Side-chain replacements in a minibinder against an ABM domain-containing protein

The target is an ABM domain-containing protein.

Target sequence: MTINVVATIPLDPARAAEAGPALAELAAASAEDEGCLRYDVYPSASVPGTYVTIEEWRAQEDLDAHMSQPHVAKAFEVAGPLLAGEVVIHVLGAL

Starting minibinder sequence: SVEEGLRAAKNKLESMGITDYTQVYKPSDMGKYYVFFFEHDGYLWIFFFNKETKELKYYPIIIER

All structures of the complex are computer models, and the binding outcomes drawn from them are predicted rather than measured.

(1) The first mutant carries Y25W, at a binder loop position where tyrosine rests against D64 and M67 in a helical part of the target. Predicted affinity is essentially unchanged, and the starting design remains the reference, the best design so far. Tryptophan keeps both contacts and reaches target S68, while binder Y33, I63 and E64 give up contacts elsewhere. These gains and losses may cancel.

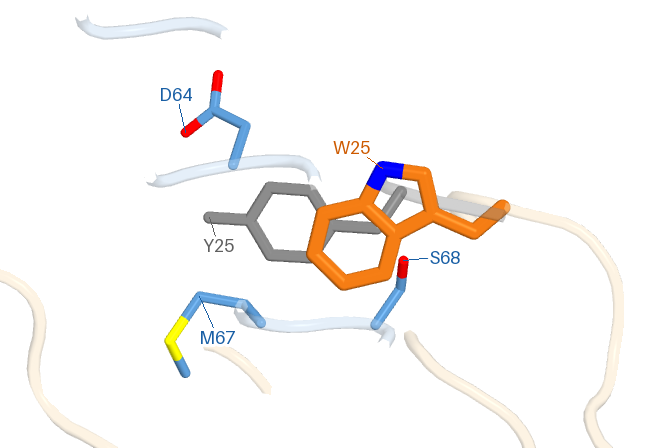
Y25W beside target D64, M67 and S68, with the old side chain in gray, the new one in orange and target residues in blue. These views use one predicted model apiece and draw its polar contacts as dashes; the text goes by what most predictions agree on, which may be fewer bonds.

(2) I62K alters the binder's third strand, where isoleucine touches target E86 and V88 and forms backbone hydrogen bonds with V87 and I89. The replacement is computed to be favorable, and this mutant becomes the reference. Lysine preserves the backbone pairing and the V88 contact. Binder Y43 now hydrogen-bonds to target E86, and binder Y59 reaches target L83. These additions, or a positive charge near acidic E86, may account for the gain.

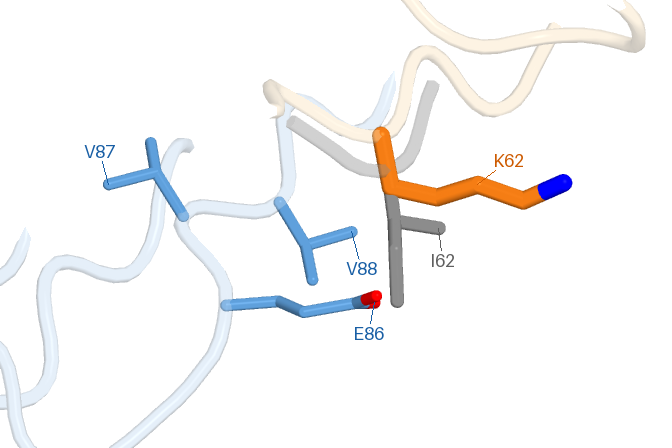
I62K with target E86, V87 and V88.

(3) Y59F removes the hydroxyl from a third-strand tyrosine that lies against target F76, G80 and L83. Predicted affinity falls, so tyrosine stays. Phenylalanine still meets F76 and G80 but no longer reaches L83. The shorter reach may matter with these neighboring side chains, although the lost contact is not established as the cause.

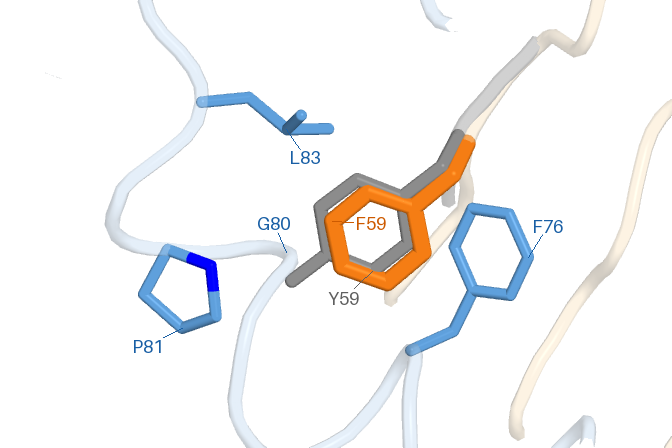
Y59F with target F76, G80, P81 and L83.

(4) F48V replaces a second-strand phenylalanine that sits on A73 and F76 of a target helix. The mutant is inferior by the score and is set aside. Valine touches only target E77, and the contacts of binder Y33 with E77 and binder Y59 with target L83 disappear. A short, branched side chain probably cannot cover the nonpolar patch that the ring spans.

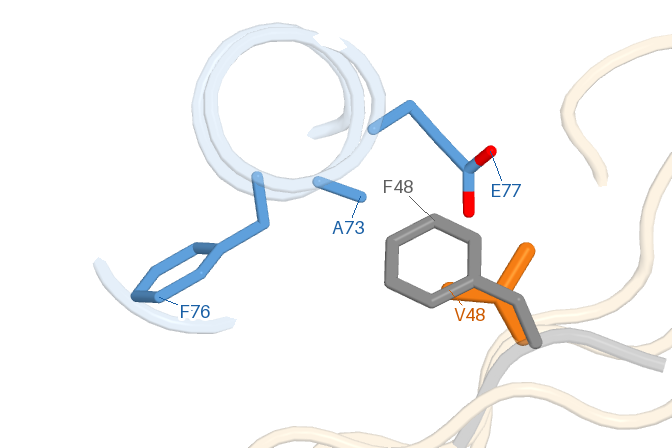
F48V with target A73, F76 and E77.

(5) In I63A, the affected residue is a third-strand isoleucine in contact with target I89. The modelled interface deteriorates, and the reference is kept. Alanine only grazes I89. Binder F37 and Y59 lose their contacts with target S68 and F76, respectively, although binder M30 and R65 gain others. Reduced hydrophobic contact between the paired strands is a likely cause.

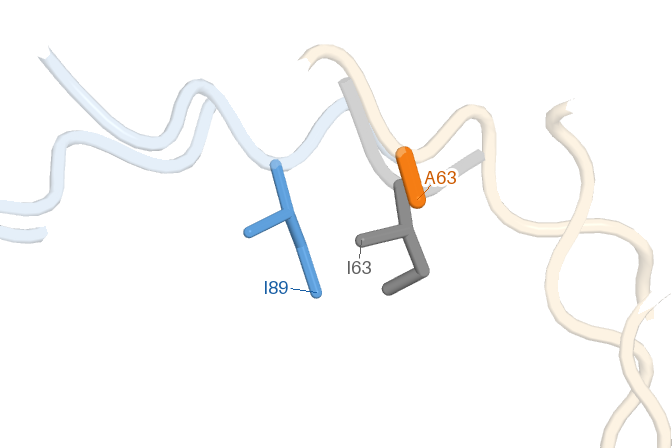
I63A beside target I89.

(6) I63K exchanges the same isoleucine, the neighbor of target I89, for a long, charged residue. This replacement is computed to be unfavorable and is dropped. Lysine makes little contact with I89, and binder E64 loses its hydrogen bond to target H90. Together with the alanine result, this suggests that the position needs nonpolar bulk near the backbone, which length alone does not supply.

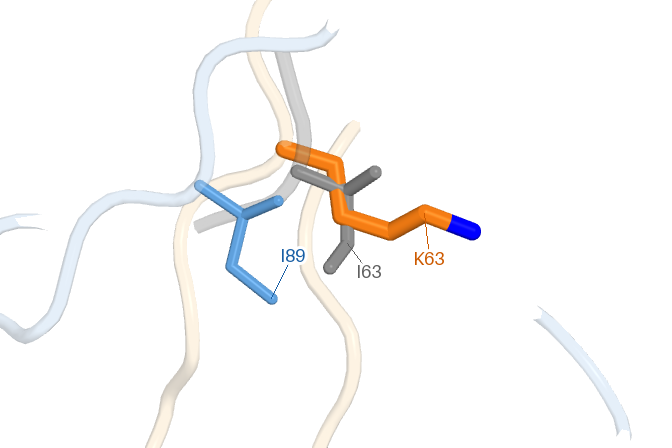
I63K beside target I89.

(7) F48K puts lysine in place of the ring that covers target A73 and F76. Predicted affinity falls sharply, and phenylalanine is retained. Lysine leaves both residues and merely brushes target E77, without forming a salt bridge. Binder Y33 and Y59 lose the same contacts as in the valine mutant. The larger penalty plausibly comes from placing a charge beside a nonpolar patch as well as removing the ring.

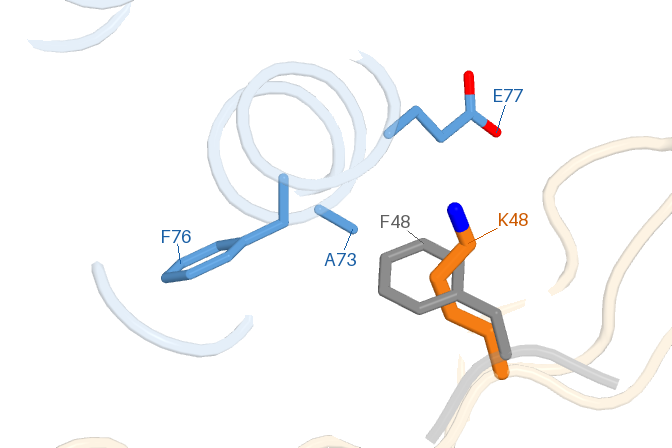
F48K with target A73, F76 and E77.

(8) Y25K changes the loop tyrosine, which in the current reference touches target D64, M67 and S68. The mutant is about level by the score and is not adopted. Lysine gives up D64 and M67 but stays against S68 and hydrogen-bonds to its backbone, while several contacts shift elsewhere. The new polar bond may compensate for the smaller contact surface.

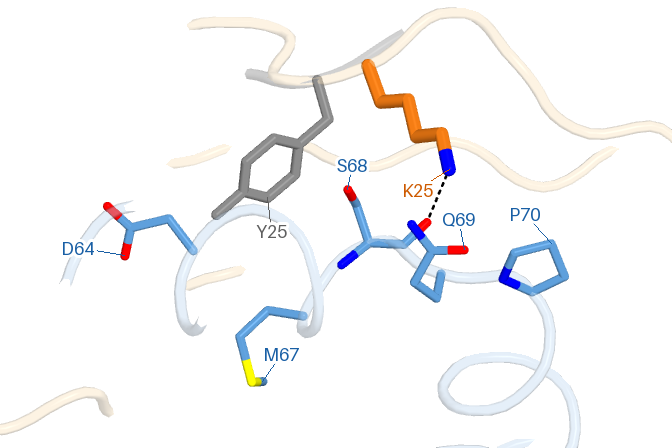
Y25K with target D64, M67, S68, Q69 and P70.

(9) Y33L replaces a first-strand tyrosine that leans on target E77. The modelled interface neither improves nor deteriorates, so the reference stands. Leucine makes the same contact and nothing else changes, which suggests that an aromatic ring is not essential for lying against this glutamate.

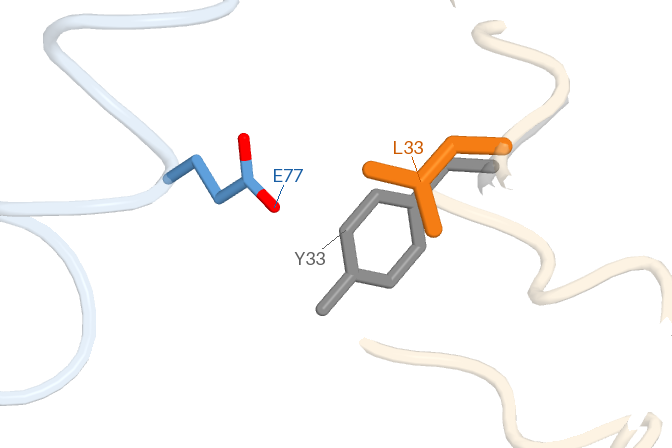
Y33L beside target E77.

(10) N50Y+R65Q combines two replacements. Binder N50, in the second strand, has no stable contact with the target, and the C-terminal R65 hydrogen-bonds to target Q60. Predicted affinity rises, and both replacements enter the reference. Tyrosine lightly touches target E77, while glutamine settles against target V91 at the end of the strand pairing. Either could contribute, and this mutant does not separate their effects.

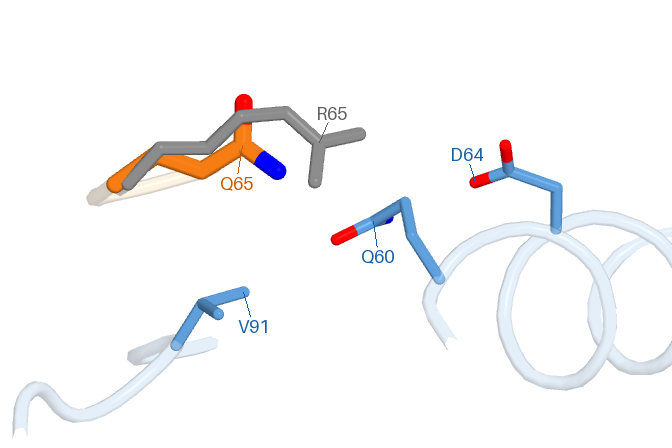
R65Q with target Q60, D64 and V91.

(11) E64R reverses the charge of a third-strand residue that lies against target H90 and shares backbone hydrogen bonds with I89 and V91. The replacement is computed to be neutral, and glutamate stays. Arginine keeps all these interactions, and binder K32 gains a salt bridge to target E77. The position appears to depend more on its backbone than on the sign of its charge.

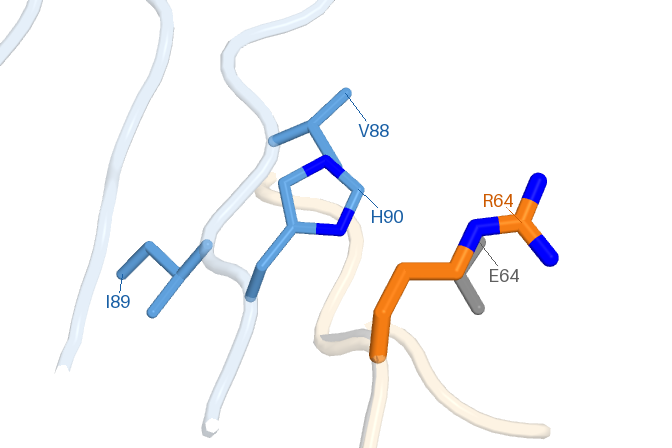
E64R with target V88, I89 and H90.

(12) Q65W places tryptophan at the binder's C terminus, where glutamine touches target V91. By the score the mutant is inferior, and the reference is unchanged. Tryptophan contacts both Q60 and V91 of the target, and binder F48 additionally reaches target E77. These added contacts do not explain the decline.

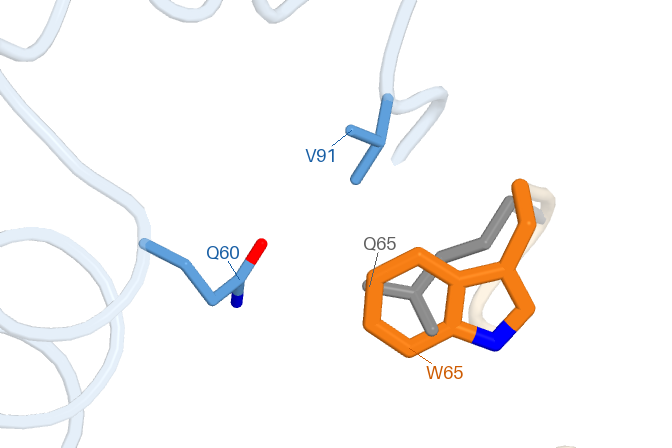
Q65W with target Q60 and V91.

(13) E64G removes the side chain that touches target H90, at a position whose backbone pairs with target I89 and V91. The modelled interface deteriorates, and the replacement is discarded. Glycine keeps only the bond to I89, and binder Q65 also loses contact with V91. Since arginine is tolerated here, the likely problem is that flexible glycine lets the end of the strand fray.

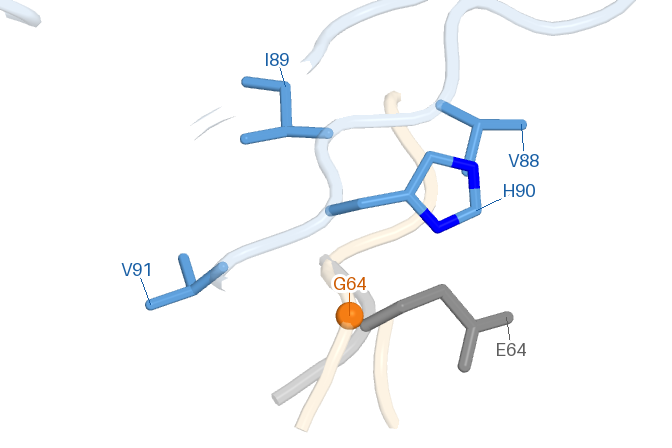
E64G with target V88, I89, H90 and V91.

(14) Y50A+Y59F alters two binder tyrosines: Y50, which skims target E77, and Y59, which meets target F76, G80 and L83. The pair is computed to be strongly unfavorable, and neither replacement is kept. Alanine has no lasting target contact, whereas phenylalanine retains those of tyrosine. Binder M30 leaves target P70, and binder Y33 loses its hydrogen bond to E77. Y59F alone costs less in mutant 3, so Y50A may add to the penalty, but the reference differs and Y50A is not tested alone.

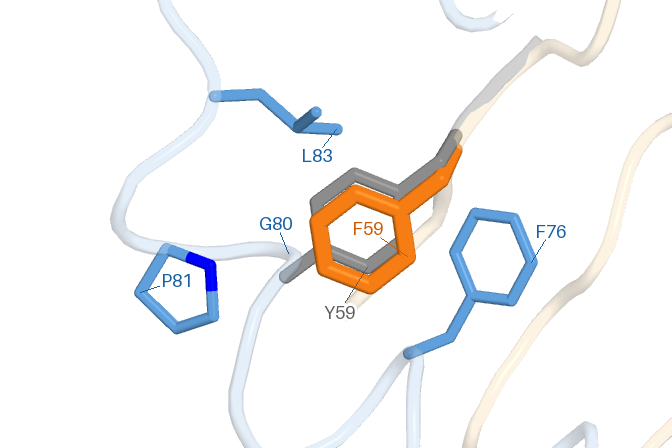
Y59F, one replacement of the pair, with target F76, G80, P81 and L83.

(15) Y59R substitutes arginine for the tyrosine lying across target F76, G80 and L83. Predicted affinity falls, leaving the reference in place. Arginine stays near G80 and L83 and hydrogen-bonds to the G80 backbone, but it loses F76. Among other shifts, binder M30, F37 and F48 each shed a contact with the target's helices. The new hydrogen bond apparently does not make up for an aromatic ring beside F76.

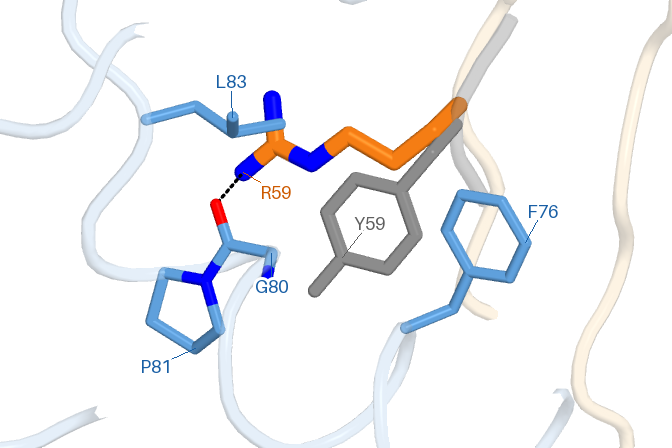
Y59R with target F76, G80, P81 and L83.

(16) M30A shortens a loop methionine that reaches target P70 and K74. The result is inferior by the score, and methionine is retained. Alanine makes no persistent contact with the target, although binder K32 gains a salt bridge to target E77. The length of methionine is probably needed to span the gap from the binder loop to the target helix.

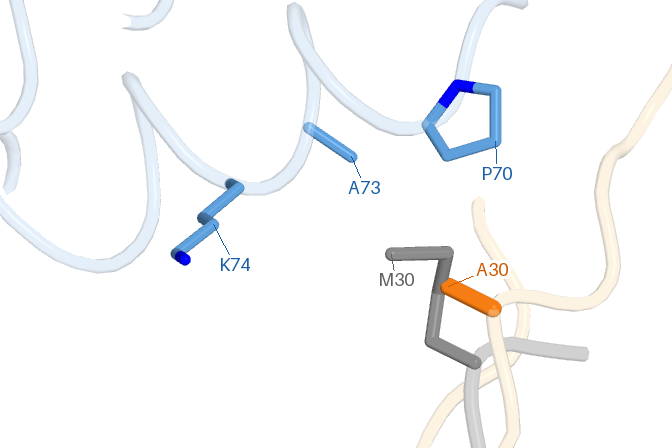
M30A with target P70, A73 and K74.

(17) I46M changes a second-strand isoleucine that abuts target F76. The modelled interface improves, making this mutant the reference. Methionine also contacts F76, and binder Y25 gains a hydrogen bond to the backbone of target D64. An unbranched, flexible side chain may fit the aromatic ring better and let the binder settle against the helices, though the contacts alone do not establish this.

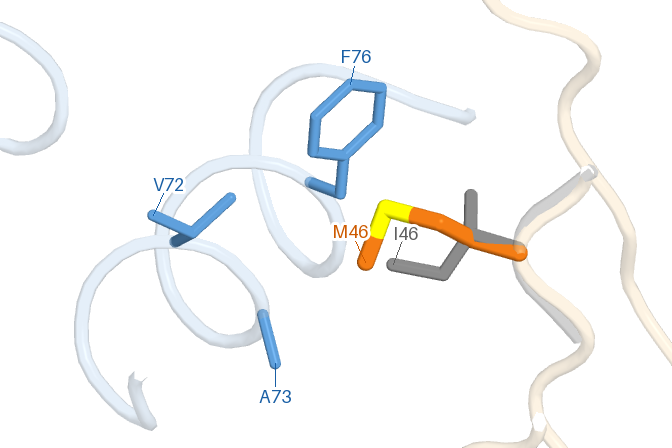
I46M with target V72, A73 and F76.

(18) Y43R replaces a second-strand tyrosine that touches and hydrogen-bonds to E86 in a target loop. Predicted affinity holds steady, and the replacement is not carried forward. Arginine forms a salt bridge with E86, which binder K62 now also touches. One polar interaction seems to substitute for another with no net benefit.

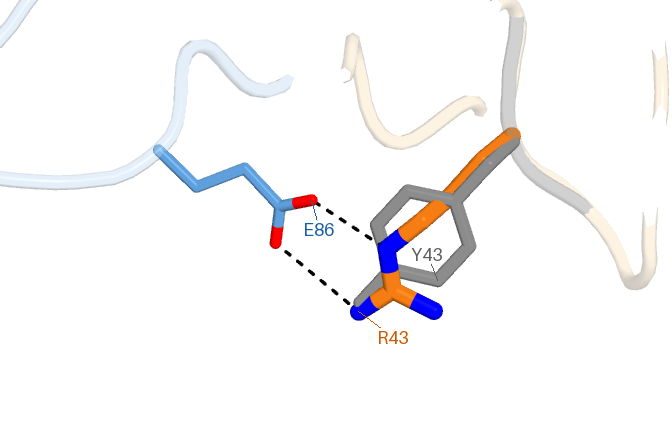
Y43R beside target E86.

(19) Y59F is now made in the reference containing M46, Y50 and Q65, where the tyrosine still contacts target F76, G80 and L83. The replacement is computed to be roughly neutral, and the reference is kept. Phenylalanine loses L83, and binder Y25 loses its hydrogen bond to target D64. Because the same loss of L83 accompanies a decline in mutant 3, that contact cannot explain both results. The value of the hydroxyl appears to depend on the surrounding sequence.

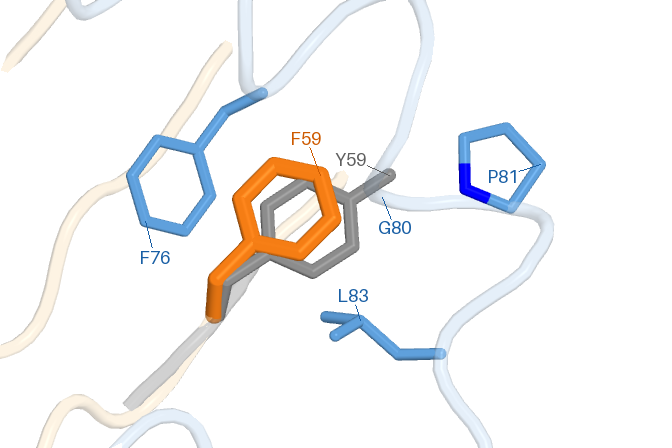
Y59F with target F76, G80, P81 and L83.

The best design of the series is mutant 17, which carries I46M+N50Y+I62K+R65Q. It is far superior to the starting design by the score, and its interface is predicted with confidence.

Final sequence: SVEEGLRAAKNKLESMGITDYTQVYKPSDMGKYYVFFFEHDGYLWMFFFYKETKELKYYPIKIEQ

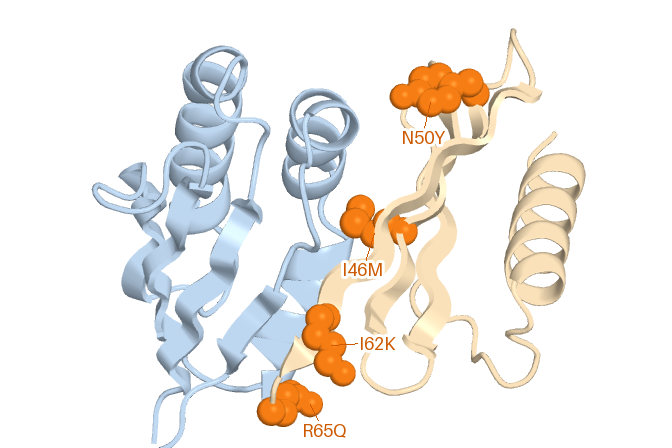
The whole final complex, with the target in pale blue, the binder in pale orange and the side chains that differ from the start as orange spheres.

The predictions favor a binder that pairs a strand with target residues V87 to V91 and covers the helical surface around target F76 with nonpolar side chains. Binder positions 62 and 64 supply the backbone hydrogen bonds. Lysine is preferred to isoleucine at 62, and either glutamate or arginine serves at 64. Between them, position 63 favors isoleucine against target I89. Binder I61, which is not varied, touches both I89 and F76 of the target and so links the two regions.

Around target F76, the models favor phenylalanine at binder position 48, methionine at 46 and an aromatic ring at 59, where tyrosine is the safer choice. A long side chain such as methionine at 30 extends coverage to target P70 and K74. Binder Y50 and Q65 are supported as a pair. Other binder positions are more permissive: 25 accepts tyrosine, tryptophan or lysine, 33 accepts tyrosine or leucine, and 43 can meet target E86 with tyrosine or arginine.

The predictions argue most strongly against lysine at binder position 48 and against Y50A+Y59F. They also disfavor a positive charge at 59 or 63, smaller side chains at 30, 48 or 63, glycine at 64 and tryptophan at 65.